# Mutating a minibinder against an Alistipes cupin protein

The target was the cupin type-2 domain-containing protein from Alistipes sp.

Target sequence: MERTKAYKYLALASGFRNAKAEPFEVTVEPNDQPIHLNTHPDQEFNLVLVGSLQLQIAGNDIILNEGDSIYFDASKPHGMKALNNKNVKFLAIII

Starting binder: NSKSKLLKKALIKFFVEVAYALFEKIVEEFPNASEKKIKEALKLFKKLLDETVKALEEAEEISAEELMEYLYELMDAVEEFLESQ

Computed backbone of the complex, before any changes:
Amino acid sequence: MERTKAYKYLALASGFRNAKAEPFEVTVEPNDQPIHLNTHPDQEFNLVLVGSLQLQIAGNDIILNEGDSIYFDASKPHGMKALNNKNVKFLAIII
Amino acid sequence: NSKSKLLKKALIKFFVEVAYALFEKIVEEFPNASEKKIKEALKLFKKLLDETVKALEEAEEISAEELMEYLYELMDAVEEFLESQ
């Protein structure tokens, strides 16, 4: 089970062990810590379901509101924070 | 309500974008497939995608889990076609 201090992951397709796409429902809680940057050798689609998300990716700072989506190369440094002091929930698909 | 309908539209749009990206990754797994076979696979993919989108539009609500089930079924059909002779 992977957890960060600010991120909670719920795997949505645990019955598809060999699936080419790995879906997660991710909840990010507001906090005062600096954005933590990660990398992984995958591509990532995000769709914001509730709240607003700040995505930092490859030196860019992007704001996603409910219904906004993005597709990015997760091998580039990226990190996320919740905006407006509210939880943000988004669907992530790793391919 | 109108917020739920907006989220449904966003989910369907997101599904279509993911489906196209997955189709491209699947085709990469068949480097020996002929150009004709790949064009036929794309036609099949678009037909099934259109049918799936229509079903999603008619549904009252769409869960993320249901969305992924549709996505996997679509991709399985494309892979099966590309594996055939």
């Amino acid at each position: 089970m992977e957890r960060t201090k600010a991120y909670k992951y719920l795997a949505l397709a645990s019955g598809f062990r060999n699936a080419k796409a790995e879906p997660f429902e991710v909840t990010v809680e507001p906090n005062d810590q600096p954005i933590h940057l990660n990398t992984h050798p995958d591509q990532e689609f995000n769709l914001v379901l509730v709240g607003s998300l700040q995505l930092q990716i490859a030196g860019n700072d992007i704001i996603l509101n409910e219904g906004d989506s993005i597709y990015f190369d997760a091998s580039k440094p990226h990190g996320m924070k919740a905006l407006n002091n509210k939880n943000v929930k988004f669907l992530a698909i790793i391919i | 309500n109108s917020k739920s309908k907006l989220l449904k539209k966003a989910l369907i749009k997101f599904f279509v974008e993911v489906a196209y990206a997955l189709f491209e990754k699947i085709v990469e797994e068949f480097p020996n497939a002929s150009e004709k076979k790949i064009k036929e696979a794309l036609k099949l993919f678009k037909k099934l995608l259109d049918e799936t989108v229509k079903a999603l539009e008619e549904a009252e609500e769409i869960s993320a889990e249901e969305l992924m089930e549709y996505l996997y079924e679509l991709m399985d059909a494309v892979e099966e076609f590309l594996e055939s002779q």

All structures and binding outcomes here are predictions drawn from modelled interfaces, and none was measured.

## Glu79→Val

Glu79, on the binder's third helix, formed a salt bridge with target Lys20. The variant carrying valine there was predicted to bind far more weakly than the starting design, which remained the template, meaning the best design so far and the base for the next mutation.

No reliable bound pose emerged. Valine cannot pair with lysine, and its β-branched side chain suits helices poorly, so both effects may have contributed.

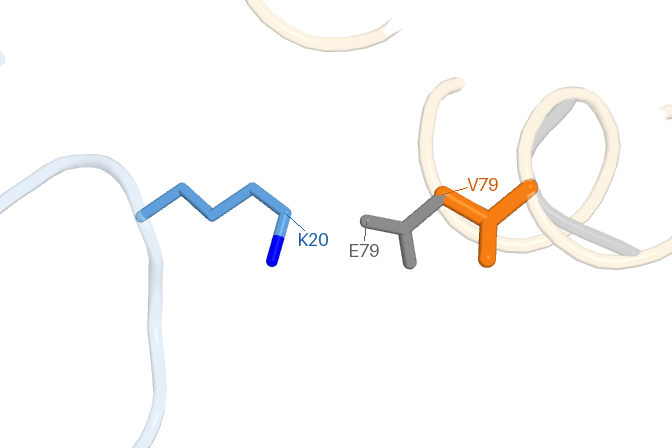
Glu79→Val overlaid on the template's pose near target Lys20, with the old side chain gray, the new one orange and the target residue blue. Throughout, dashed lines are the polar contacts of just the one model drawn; the description keeps to bonds found in a majority of the models.

## Ala21→His and Leu22→Pro

On the binder's first helix, Ala21 rested against target Phe45, while Leu22 touched the target's own Ala21 and Ile95. The predicted effect of the pair on binding was strongly unfavorable, and both were dropped.

The variant could not be placed with confidence. Proline lacks the backbone NH needed for helical hydrogen bonding, and histidine may have crowded Phe45, but their effects could not be separated.

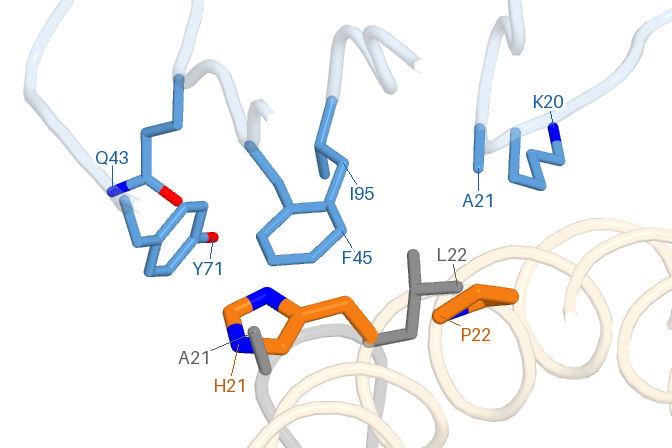
Ala21→His and Leu22→Pro, with target residues including Ala21, Phe45 and Ile95.

## Phe14→Val and Glu65→Trp

Binder Phe14 lay across target strand residues Phe45, Asn46, Leu47, Ser69, Leu91 and Ile93, and binder Glu65 touched Leu12 in a target loop. There was reason to expect weaker binding from these mutations, so the template stood.

Val14 reached only Leu47, Trp65 still met Leu12, and binder Glu17 gained contact with target Phe45. Losing the broad aromatic ring was the likelier cost, although the tryptophan was never tested alone.

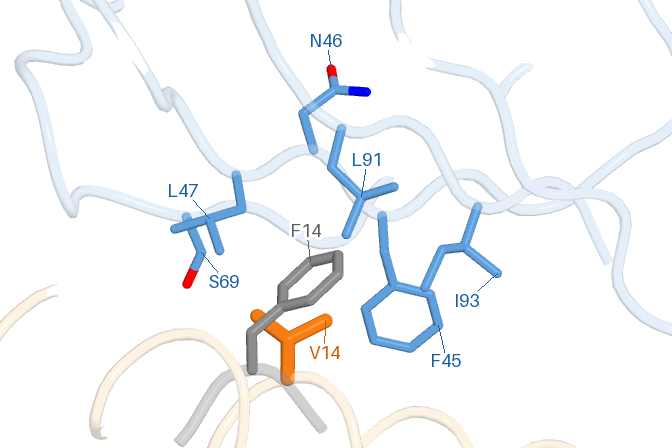
Phe14→Val among target Phe45, Asn46, Leu47, Ser69, Leu91 and Ile93.

## Glu17→His and Glu29→Tyr

Binder Glu17 only grazed target Phe45 and Ser69, whereas Glu29 lay against target Lys20 and formed a salt bridge with it. This variant fell far short of the template in predicted binding and was set aside.

Its pose was too uncertain to interpret. Removing a charge partner of Lys20 seemed a plausible cause, though a contribution from His17 could not be excluded.

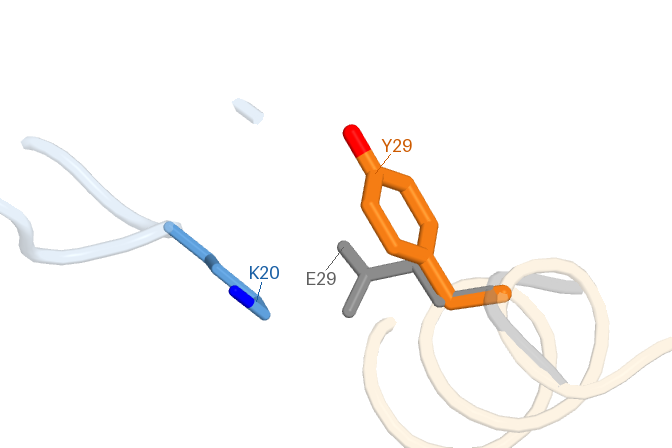
Glu29→Tyr overlaid on the template's pose beside target Lys20.

## Ala10→Gln and Glu79→Leu

Binder Ala10 sat against target Gly67, and Glu79 was paired with target Lys20. For binding, the computed verdict was unfavorable, and neither mutation was kept.

Gln10 still touched Gly67, but Leu79 lost the salt bridge and merely brushed target Phe16 and Asn18. Binder Leu22 also came away from target Ile95. Both variants with a hydrophobic residue at 79 had now lost ground, suggesting that the acid mattered, although Gln10 may have played a part here.

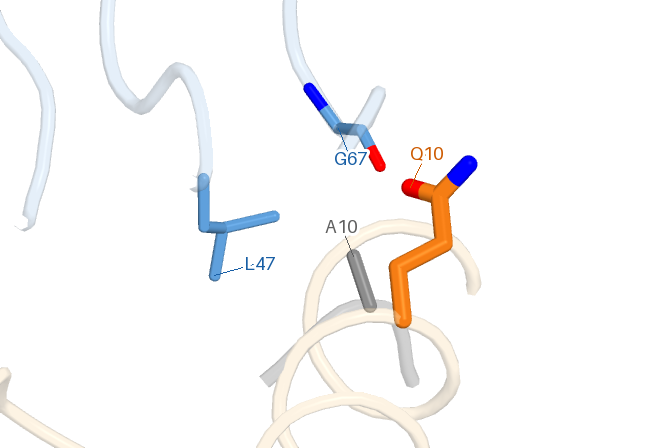
Ala10→Gln near target Leu47 and Gly67.

## Glu29→Lys

This mutation reversed the charge of binder Glu29, the other salt-bridge partner of target Lys20. The model gave reason to expect much weaker binding, so the glutamate stayed.

No dependable pose was found. Lysine presumably replaced attraction to Lys20 with repulsion. As a single mutation, it also supported the idea that losing this acid had hurt the Tyr29 variant.

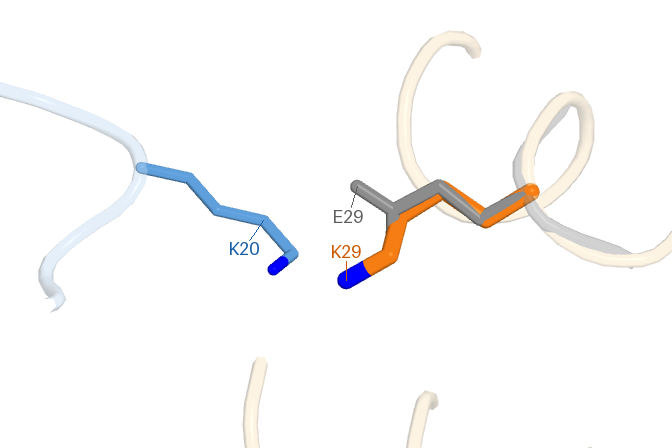
Glu29→Lys superimposed on the template's pose beside target Lys20.

## Tyr72→Phe and Glu79→Asp

Binder Tyr72 contacted target Ala13, Phe16 and Ala19 and hydrogen-bonded to the backbone of target Ala21, while Glu79 paired with target Lys20. The binder carrying both mutations outperformed the template in predicted binding and replaced it.

Phe72 gave up the hydrogen bond and nestled among target Ala13, Phe16, Ala21 and Pro23. Asp79 preserved the salt bridge with a shorter side chain. The largely nonpolar patch may have suited a ring with no hydroxyl to desolvate, but neither mutation could be credited separately.

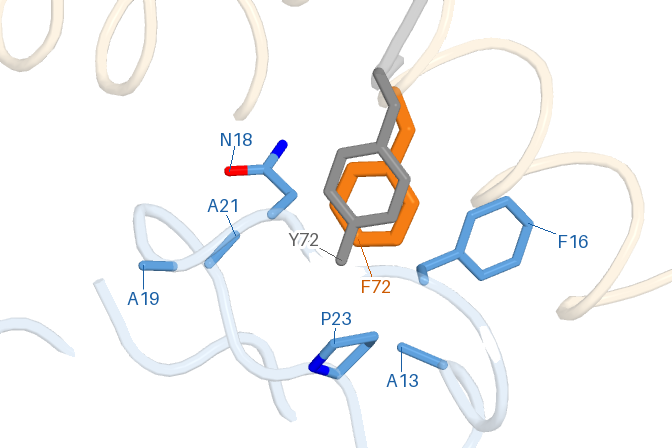
Tyr72→Phe with target residues including Ala13, Phe16, Ala21 and Pro23.

## Lys3→Arg

Near the start of the binder's first helix, Lys3 formed a salt bridge with target Glu66. The predicted effect of arginine on binding was about neutral, and the template kept Lys3.

Arg3 made the same bridge, so either positive side chain appeared adequate.

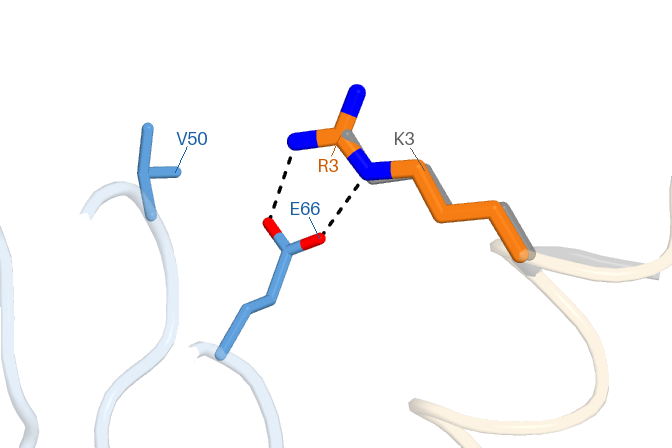
Lys3→Arg near target Val50 and Glu66.

## Glu17→Pro

Glu17, midway along the binder's first helix, made only glancing contact with target Phe45 and Ser69. Proline was expected from the model to weaken binding and was not retained.

Pro17 still skimmed Phe45, so the contacts explained little. More likely, proline disturbed the helix between binder Phe14 and Val18, both of which lay against target Phe45 and Ile93.

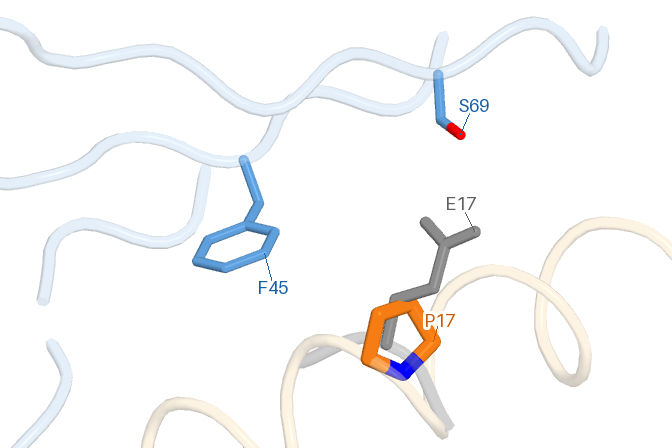
Glu17→Pro beside target Phe45 and Ser69.

## Leu11→Glu

Leu11, on the binder's first helix, made a hydrophobic contact with target Leu47. With glutamate there, the binder was predicted to underperform the template by a wide margin, and the mutation was discarded.

The model settled on no convincing complex. Pressing a carboxylate against leucine would strip away its water without supplying a polar partner, which probably explained the loss.

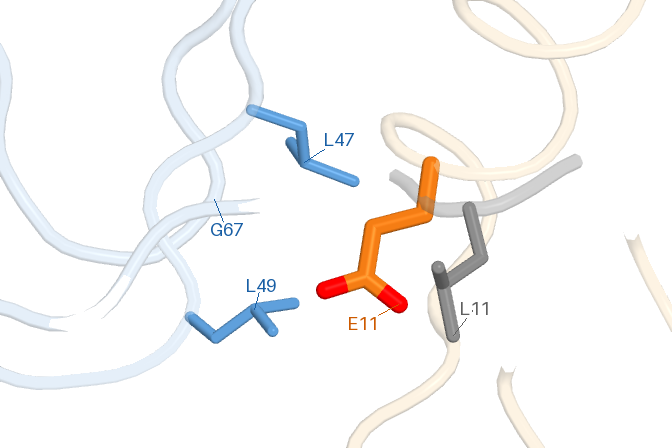
Leu11→Glu overlaid on the template's pose near target Leu47, Leu49 and Gly67.

## Leu11→Met

The same binder leucine, resting on target Leu47, was next changed to methionine. The binding prediction was favorable, and this variant became the template.

Met11 also touched Leu47, with no new partner to account for the gain. Unlike glutamate, it kept the site nonpolar, and its flexible, unbranched chain may have fitted the strand surface more closely than leucine did.

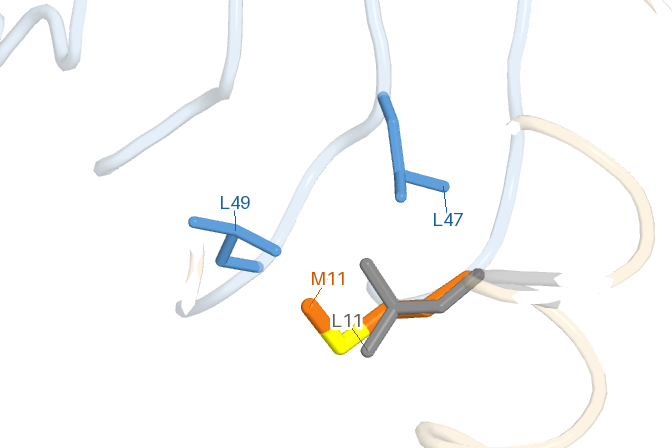
Leu11→Met next to target Leu47 and Leu49.

## Asp76→Asn

Asp76, on the binder's third helix, lightly touched target Phe16. There was reason to expect neither stronger nor weaker binding with asparagine, so Asp76 stayed.

Asn76 hydrogen-bonded to the backbone of target Gly15 and contacted Phe16 and Arg17. Binder Met75 also reached target Phe16, and Asp79 gained a hydrogen bond to target Asn18, while Phe72 lost target Ala21. The gains may have been offset by that loss, or by the cost of taking polar groups out of water.

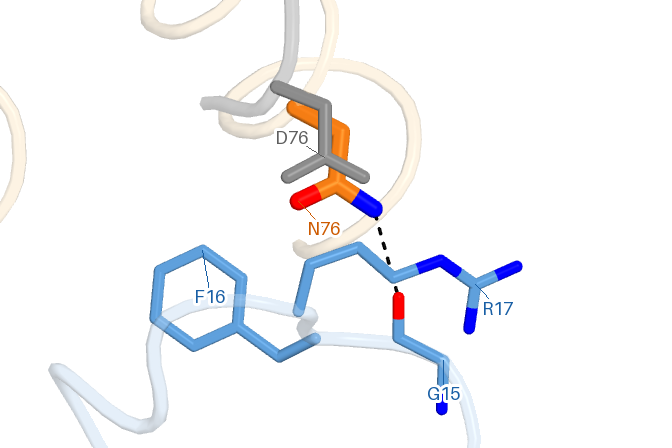
Asp76→Asn alongside target Gly15, Phe16 and Arg17.

## Leu7→Met and Glu80→Asp

Binder Leu7 leaned on target Leu49, while Glu80, late in the third helix, had no consistent partner. The double variant surpassed the template in predicted binding, and both mutations were carried forward.

Met7 kept Leu49 and extended to target Glu66 and Gly67, and Asp80 formed a salt bridge with target Arg17. Wider packing, a better-placed charge or both could have produced the improvement.

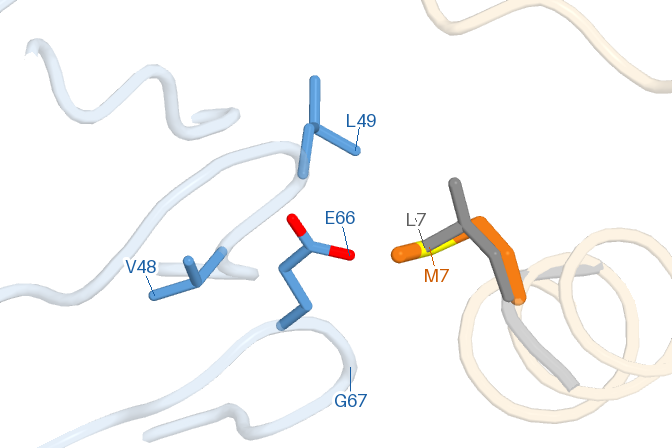
Leu7→Met with target Val48, Leu49, Glu66 and Gly67.

## Leu67→Ile

Leu67, on the binder's third helix, only just reached target Leu91. The computed effect of isoleucine on binding was unfavorable, and leucine was retained.

Ile67 made no lasting target contact. So small a loss hardly explained the result, and β-branching may instead have unsettled the helix or its packing within the binder.

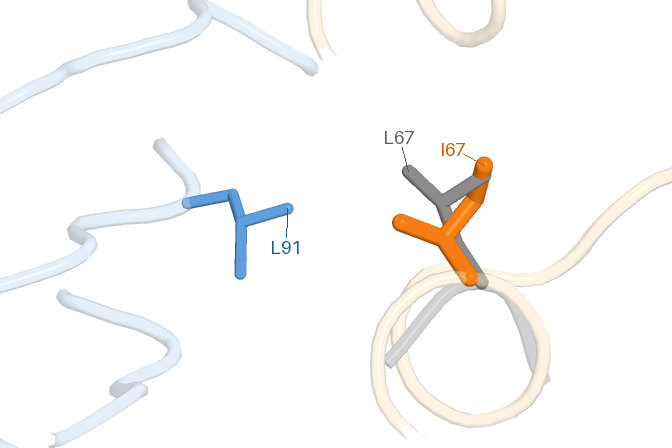
Leu67→Ile near target Leu91.

## Phe14→Ala

Binder Phe14, still spanning target Phe45, Asn46, Leu47, Ser69, Leu91 and Ile93, was this time mutated alone. The prediction pointed to far weaker binding, leaving the template unchanged.

Ala14 touched only Phe45. Binder Ala21 also lost target Phe45, and binder Ala64 lost target Leu91. The ring therefore seemed to be an anchor that helped seat both contacting helices, consistent with the earlier Val14 variant.

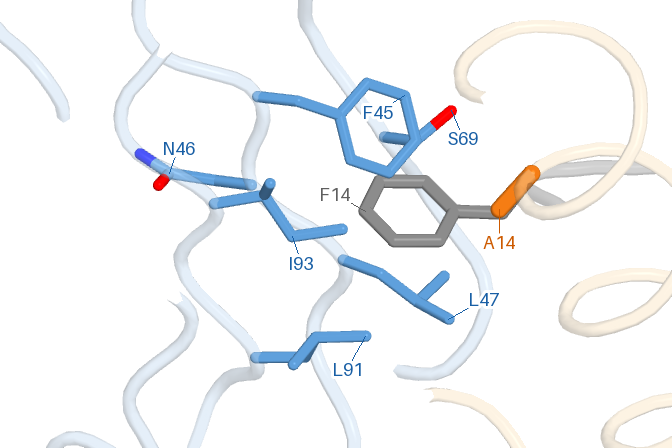
Phe14→Ala facing target Phe45, Asn46, Leu47, Ser69, Leu91 and Ile93.

## Leu42→Glu

Leu42 lay on the binder's second helix and had no regular contact with the target. The glutamate variant roughly matched the template in predicted binding and was not adopted.

Glu42 found no partner either. The same substitution had been very costly at position 11, so it was probably tolerated here because it lay outside the interface.

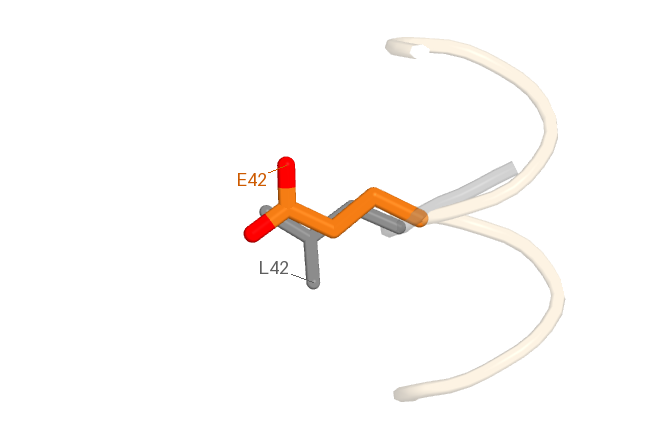
Leu42→Glu, with no target residue near enough to be drawn.

## Met11→Leu and Phe14→Lys

Binder Met11 touched target Leu47, right beside the strand patch covered by Phe14. For binding, the pair was predicted to be highly unfavorable, and neither mutation was taken up.

No trustworthy pose resulted. Restoring Leu11 undid an earlier gain, but previous templates had docked with that leucine. The larger problem was therefore probably Lys14, which removed the ring and brought a charge to a mostly hydrophobic surface.

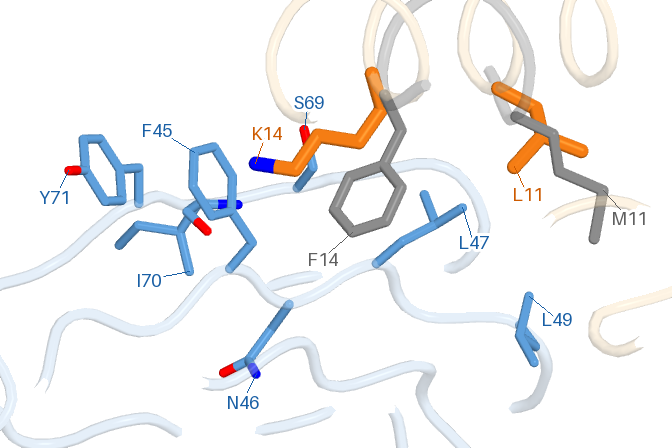
Met11→Leu and Phe14→Lys overlaid on the template's pose, with target residues including Phe45, Leu47, Leu49 and Ser69.

## Leu67→Gly and Asp80→Gln

Binder Leu67 brushed target Leu91, and Asp80 held the salt bridge to target Arg17. There were grounds to expect weaker binding from this variant, so it was not kept.

Neither new residue maintained a target contact, although binder Phe15 now met target Leu91. Glycine may have loosened the helix, and neutral glutamine could not replace the ion pair. Either could have accounted for the decline.

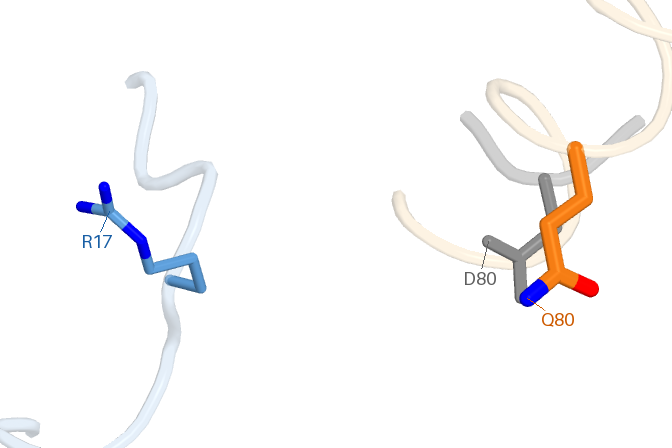
Asp80→Gln beside target Arg17.

## The final design and what the predictions favored

The best design carried Leu7→Met, Leu11→Met, Tyr72→Phe, Glu79→Asp and Glu80→Asp. It was predicted to bind far better than the starting binder, and its interface was modelled with confidence.

Final binder: NSKSKLMKKAMIKFFVEVAYALFEKIVEEFPNASEKKIKEALKLFKKLLDETVKALEEAEEISAEELMEYLFELMDAVDDFLESQ

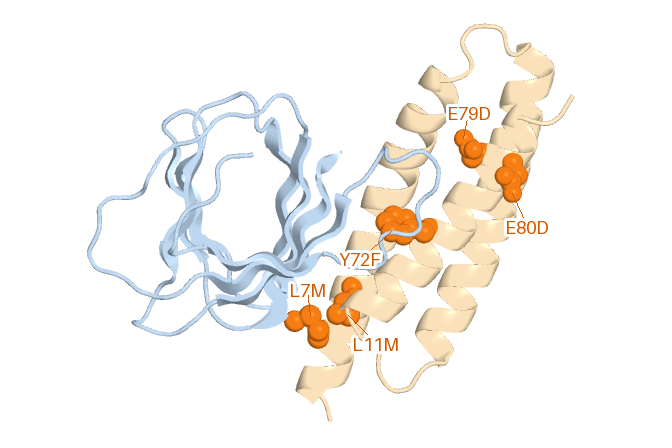
The whole final complex, with the target pale blue, the binder pale orange and the side chains that differ from the start as orange spheres.

Against the target's strands, the predictions favored a nonpolar first helix anchored by a large aromatic residue, Phe14. Methionine was preferred at binder position 11, over target Leu47, and Met7 spread across the neighboring surface as part of a favorable pair. Binder Val18, Ala21 and Leu22 continued this face, with Ala64 and Met68 joining from the third helix, though none of these was tested alone. Phe72 supplied a second ring against target Ala13, Phe16, Ala21 and Pro23.

Around that core, the predictions favored complementary charges: lysine or arginine at binder position 3 for target Glu66, and above all an acid at 29 for target Lys20. In the final model, binder Asp76 and Asp80 both paired with target Arg17. An acid at 79 also fared better than the hydrophobic alternatives, although its earlier bridge to Lys20 was not among the final contacts.

The changes to avoid, on these predictions, were shrinking Phe14, placing charge at binder positions 11 or 14, and removing the acids facing the target's basic loop. Variants with proline in the first helix or a replacement for Leu67 also lost ground, suggesting that residues with little direct contact can still matter by holding the binding face in shape.